# Substitutions in a nanobody designed against a DUF952 protein

The starting design is a nanobody (VHH) that meets its target, a DUF952 domain-containing protein from an Armatimonadota bacterium, with all three CDR loops. All structures here are generated by a model, and all effects on binding are predicted from them rather than measured.

Target sequence: MESLYHITTGRDWEAAVASDTPYTLSTLGKTLDEVGFIHCSFAGQVARIANHFYRDQTGLVLLTIDPARLQSPVKVESVAGTDEQFPHLYGPLHPEAVVSCQEFAPGPDGVFTFGVRSES

Starting design: QVKLQESGGGLVQPGESLTLSCAVSVRIAIFSPMGWYRQAPGKQREMVASIGIFDDAKYLDSVKGRFTVSRDNTKNTVKLQMNSLKPEDTAIYYCNAVERLRGGDYDYWGQGTQVTVSS

The predicted pose of the binder on its target:
Amino acid sequence: MESLYHITTGRDWEAAVASDTPYTLSTLGKTLDEVGFIHCSFAGQVARIANHFYRDQTGLVLLTIDPARLQSPVKVESVAGTDEQFPHLYGPLHPEAVVSCQEFAPGPDGVFTFGVRSES
Amino acid sequence: QVKLQESGGGLVQPGESLTLSCAVSVRIAIFSPMGWYRQAPGKQREMVASIGIFDDAKYLDSVKGRFTVSRDNTKNTVKLQMNSLKPEDTAIYYCNAVERLRGGDYDYWGQGTQVTVSS
């Protein structure tokens, strides 16, 4: 399975790392307990999710997750109102599964970008 | 608490337009779908317009081409532009939002706004 990605705040991620406890938030201020999963994205979905839902947020980080290091199952499924499928992590996110944490902010035009280096 | 509050209803003549707006007390990005239902006296509540997380919209056949639903995630609003109104559009219009929670989807409803199209 390819790398997974999760958008969160630096504050929320650092709190989990500092307390040496698993990360238990989902999206937009919801918790794992409230939703039942942590919302994640594949690489090609990151920018679109950010631009639709996170444009008014600051202090964001993008977590890169190695699915081989996860301790909970990932289900690839859709939510109501769309046919697009997303990876949902059904359990806490442990820090050892996160291989990168990078600041994530829109460019000067207010638009988020993300992707692998393109070959021309 | 999630609260949905409709506005923009009223009394209009046939052929006129109204814009309904739904203000939501939380970020609407967590909802999919959102939309508008209506209920006329003596009838069951029916879906009028539905809009998903990427602004993909669906409409009741009798309103296609006349009504347009939109959402603005930064303003936490959903709107219904109603053009070419007809007497049969007379109803209470309700804003609806669906949230995925543990155990399933949960529906939130506004209190409704009356739309009356007279002759």

Numbering runs sequentially along each chain, without an antibody scheme. In CDR1, I30 lies against target L28 and K30, and R27 forms a salt bridge with target D56. In CDR2, F54 nestles among target R48, I49, H52, E84 and F86. In CDR3, R100 pairs with target E77, while R102 follows the target backbone from L32 to G36.

Each trial is compared with the template, the best design so far. Target residues are labelled as such; all others belong to the binder.

## Trial 1: A29N and F31S

With A29N and F31S in CDR1, the design is expected to be a stronger binder. A29 rests on target F53, whereas N29 only grazes target T27, K30, V35 and F37. F31 has no lasting contact, but the smaller S31 meets target V79. Meanwhile I30 gains target T27, H39 and I49, and S32 and P33 lose their contacts around target A80. The loop appears to reseat, though neither substitution can be credited alone. This variant becomes the template.

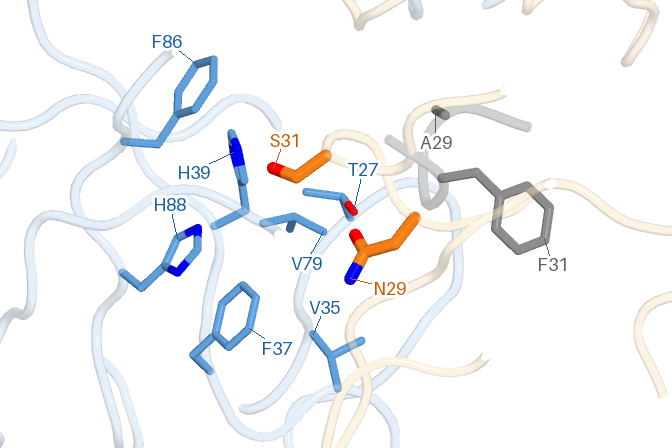
A29N and F31S near target V35, F37 and V79, with the old binder overlaid on the new pose, old side chains in gray, new ones in orange and target residues in blue. These views use one predicted model apiece and draw its polar contacts as dashes; only those that persist from model to model count as bonds in the text.

## Trial 2: R27K

R27K is expected to leave binding about the same. Lysine keeps the salt bridge with target D56 but gives up the contact with target L28 and the hydrogen bonds to target K30 and F53. Those interactions seem to contribute little. The template keeps arginine.

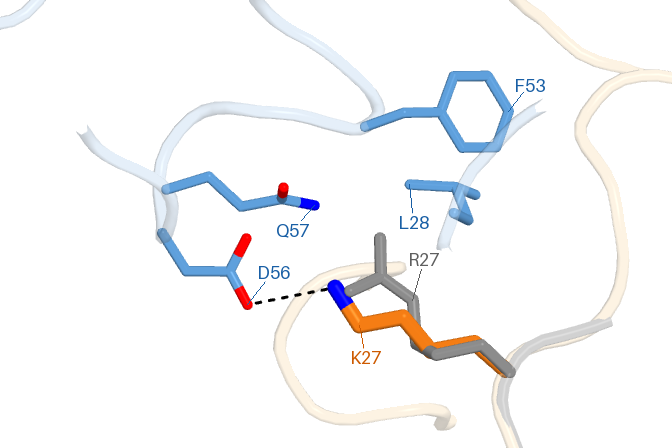
R27K with target L28, F53, D56 and Q57.

## Trial 3: S31K

The S31K variant is expected to be a weaker binder. Serine touches target V79; lysine instead reaches target F53 and hydrogen-bonds to the backbone of target H52. The pose shifts, and R27 loses target L28, F53 and D56. A long, positive side chain probably cannot fit here without moving the binder, and S31 stays.

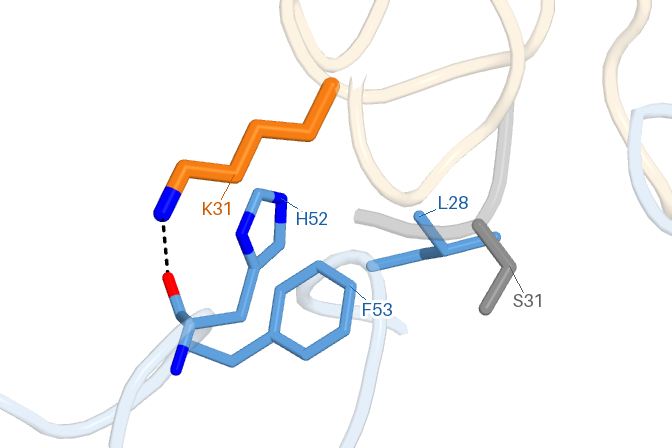
S31K with target L28, H52 and F53, the old binder overlaid on the new pose.

## Trial 4: D55F

D55F, in CDR2, is expected to give a much weaker binder. Aspartate hydrogen-bonds to target H52, which a phenyl ring cannot do. The variant has no reliable modelled placement, so it is unclear whether the lost bond or the added bulk matters more. D55 is retained.

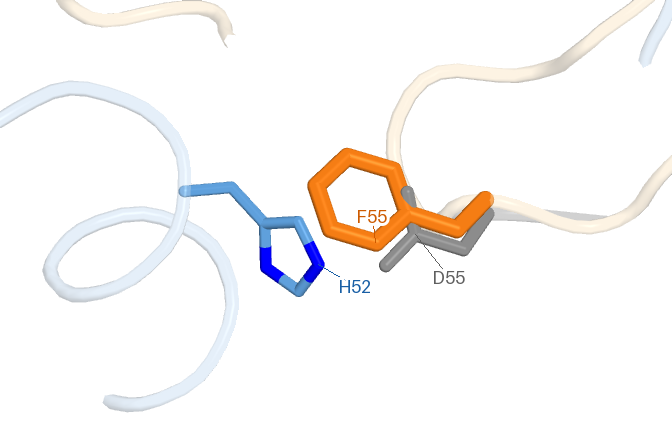
D55F beside target H52.

## Trial 5: F54V

A weaker binder is expected from F54V. The phenylalanine ring spans target R48, I49, H52, E84 and F86, while valine reaches only target H52. The shorter side chain likely leaves this pocket underfilled, and the template keeps F54.

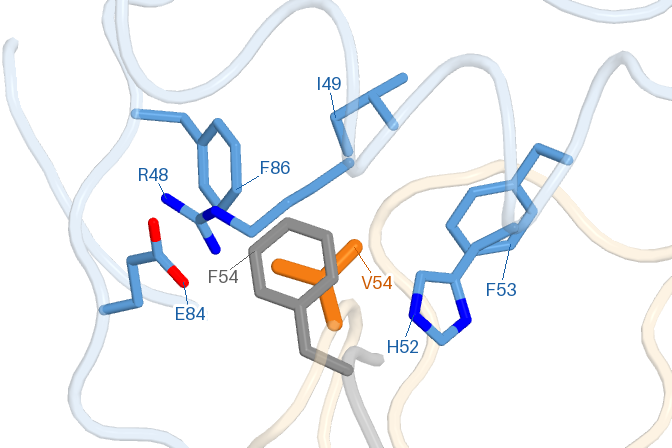
F54V among target R48, I49, H52, E84 and F86.

## Trial 6: P33N, R100F and R102I

Together, P33N, R100F and R102I are expected to make a much weaker binder. In the template, P33 touches target V79 and T82. R100 lies against target F37 and V79, pairs with target E77 and hydrogen-bonds to the backbone of target S78. R102 bonds to the target backbone from L32 to V35. Hydrophobic replacements cannot reproduce the arginines' side-chain bonds, but the variant's placement is too uncertain to separate the causes. None is adopted.

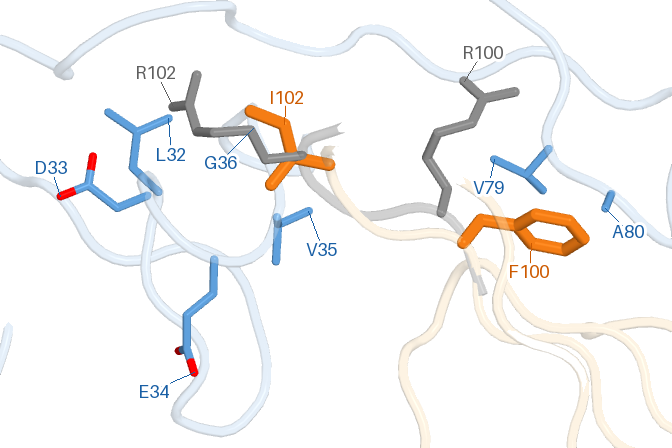
R102I and R100F with target L32 to G36, V79 and A80.

## Trial 7: I53P

The I53P design is expected to be a stronger binder. Isoleucine contacts target F53, E84 and F86, and proline keeps the two aromatic partners. Nearby, S31 moves from target V79 to F86, while R102 loses a backbone bond to target E34. The contacts do not clearly explain the gain; proline may stiffen CDR2 in a suitable shape. P53 enters the template.

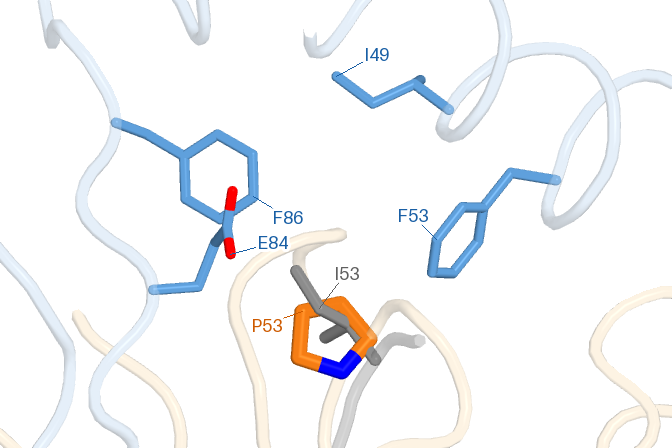
I53P with target I49, F53, E84 and F86.

## Trial 8: R27S, I28V and N29T

Binding is expected to be essentially unchanged by R27S, I28V and N29T. S27 loses the salt bridge with target D56 but still touches target L28 and bonds to target K30 through its backbone. V28 remains peripheral, and T29 exchanges glancing contacts for a firmer one with target V35. This stretch of CDR1 appears tolerant. The template stands.

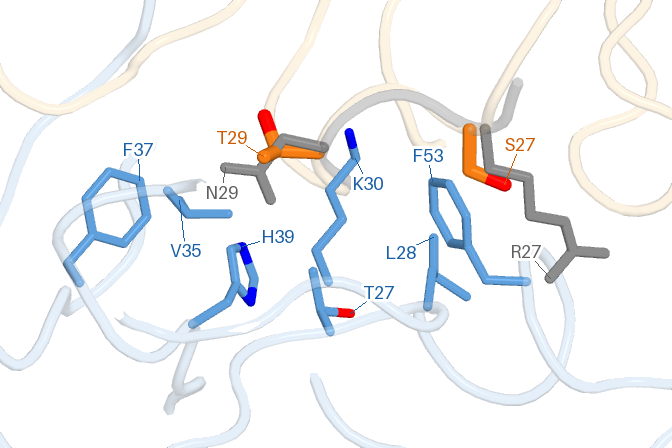
R27S and N29T near target L28, K30, V35 and F53.

## Trial 9: E99L, L101A and R102K

The CDR3 substitutions E99L, L101A and R102K are expected to yield a much weaker binder. In the template, E99 pairs with target K30, L101 covers target V35, and R102 bonds backbone to backbone with target V35 beside G36. Removing a charge and trimming a hydrophobic side chain could both be costly, but the variant cannot be positioned with confidence and no single cause emerges. It is discarded.

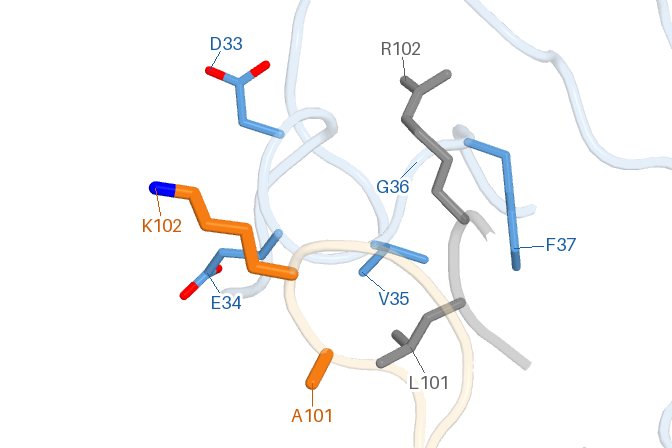
R102K and L101A with target D33 to F37, the variant overlaid on the earlier pose.

## Trial 10: S31P and P53H

With S31P and P53H, a much weaker binder is expected. Both positions keep their partners: P31 adds target V79 to target F86, and H53 adds target E84 to target F53 and F86. The contacts therefore do not account for the loss. Moving a proline from one loop to another may strain CDR1 or loosen CDR2. S31 and P53 remain.

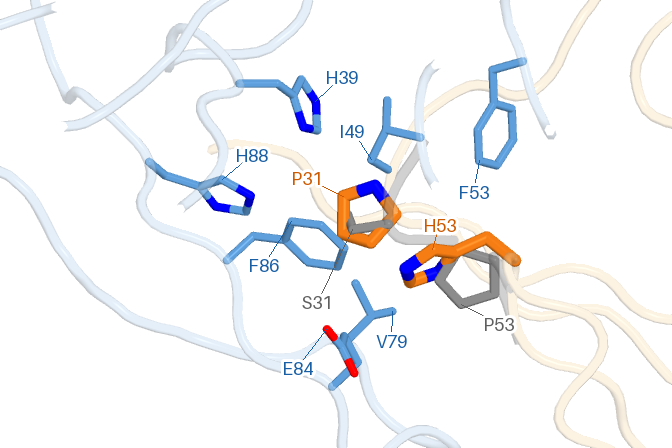
P53H and S31P with target F53, V79, E84 and F86.

## Trial 11: R100Y and D105L

The variant carrying R100Y and D105L is expected to be a much weaker binder. Tyrosine lacks the charge with which R100 pairs with target E77. Leucine lacks the carboxylate of D105, a residue that touches target V79 and hydrogen-bonds to the backbone of target A80. Lost polar anchoring is a plausible cause, although the variant's pose is unresolved. Neither is kept.

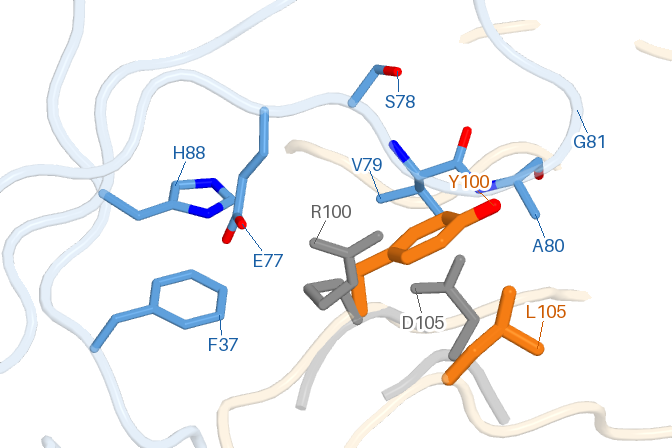
R100Y and D105L with target F37, E77, V79 and A80, the variant overlaid on the earlier pose.

## Trial 12: R100L

R100L alone is expected to produce a much weaker binder. Leucine merely brushes target A80, losing the salt bridge with target E77, the hydrogen bond to target S78 and the contacts with target F37 and V79. The site appears to need both the reach and the charged tip of arginine, which may also help explain trials 6 and 11. R100 stays.

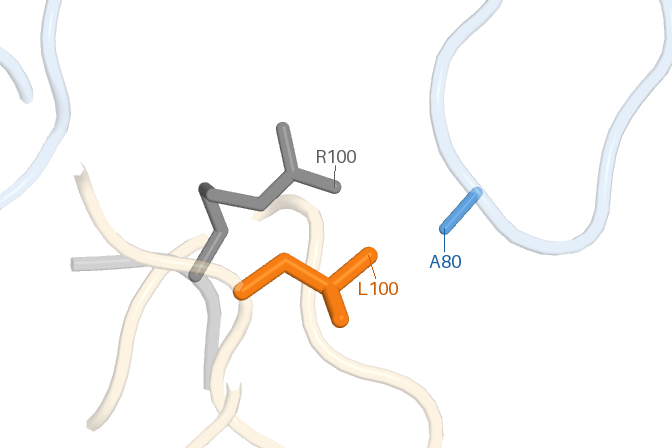
R100L with target A80, the old binder overlaid on the new pose.

## Trial 13: I28L, P33A and Y106V

The combination of I28L, P33A and Y106V is expected to be a stronger binder. Position 28 still skims target L28 and K30, and position 106 stays clear of the target. Position 33 moves from target V79 and T82 to G81. Elsewhere, S31 trades target F86 for hydrogen bonds to target H39 and H88, and N29 settles against target K30, whose salt bridge with E99 is lost. A subtle repositioning of CDR1 may underlie the gain, but no substitution is isolated. All three join the template.

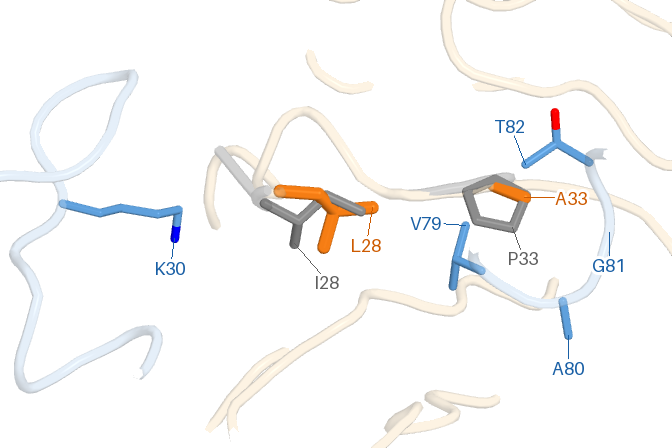
P33A and I28L with target K30 and V79 to T82.

## Trial 14: N29H and R100S

N29H with R100S is expected to give a much weaker binder. H29 keeps target K30, adds target V35 and F37, and hydrogen-bonds to target S26 and T27. S100 touches target V79 and bonds to the backbone of target A80, but loses target F37, E77, S78 and H88. I30 and S31 also lose partners. Given trial 12, the missing arginine is the likelier cause. The template is unchanged.

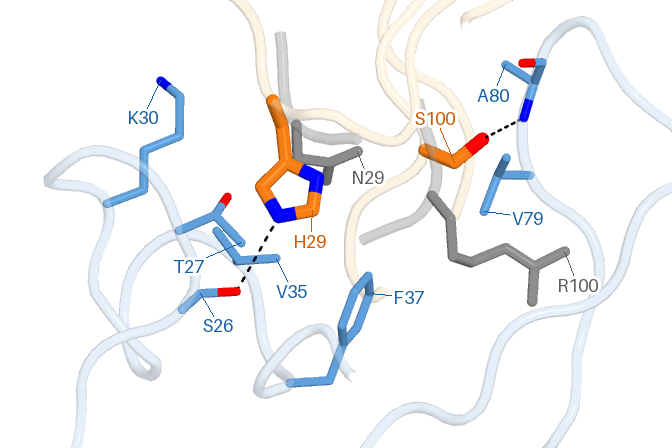
R100S and N29H with target S26, T27, K30, F37, V79 and A80.

## Trial 15: V98L

Though chemically conservative, V98L is expected to make a much weaker binder. Valine sits against target V79, whereas leucine only grazes target A80. I30 loses target L28 and F86, and S31 loses its bond to target H39. The longer side chain probably disturbs the fit of neighbouring CDR1, and V98 is retained.

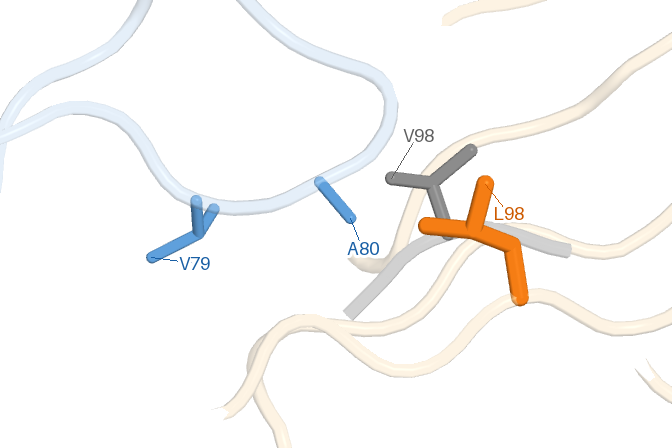
V98L with target V79 and A80.

## Trial 16: S31D

The S31D variant is expected to bind about as well as the template. Aspartate keeps the hydrogen bond to target H88, drops the one to target H39, and rests against target F86 and H88. K58 gains a backbone partner in target G81 as A33 and S50 lose that residue. These exchanges seem to balance, and serine stays.

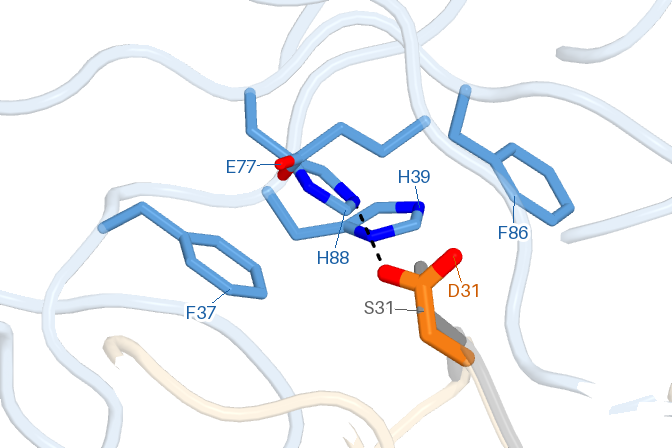
S31D with target F37, H39, E77, F86 and H88.

## The final design

The best design is that of trial 13, carrying I28L, A29N, F31S, P33A, I53P and Y106V. Its interface is modelled with confidence, and it is expected to be a much stronger binder than the starting design.

Final sequence: QVKLQESGGGLVQPGESLTLSCAVSVRLNISSAMGWYRQAPGKQREMVASIGPFDDAKYLDSVKGRFTVSRDNTKNTVKLQMNSLKPEDTAIYYCNAVERLRGGDVDYWGQGTQVTVSS

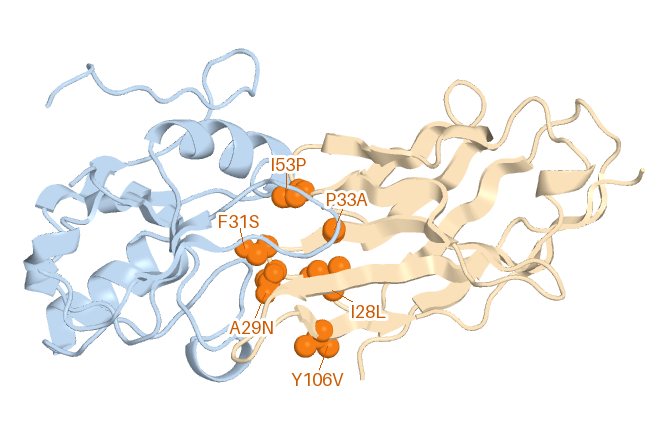
The final complex, with the target in pale blue, the binder in pale orange and side chains that differ from the start as orange spheres.

## What the target wants from a binder

The predictions favor arginine at position 100, reaching past target F37 and V79 to target E77, and a compact valine at 98 against target V79. In CDR2, they favor an aromatic ring at 54 filling the pocket around target I49, H52 and F86, proline at 53 against target F53 and F86, and aspartate at 55. In CDR1, hydrophobic I30 contacts a broad patch, while a short polar residue at 31, serine or aspartate, suits target H88. Positions 27 to 29 appear more permissive.

The predictions disfavor replacing R100, lengthening V98, shrinking F54, or placing lysine at 31 or phenylalanine at 55. L101, R102 and D105 also contact the target and are reasonable to preserve, although each is altered only in combination.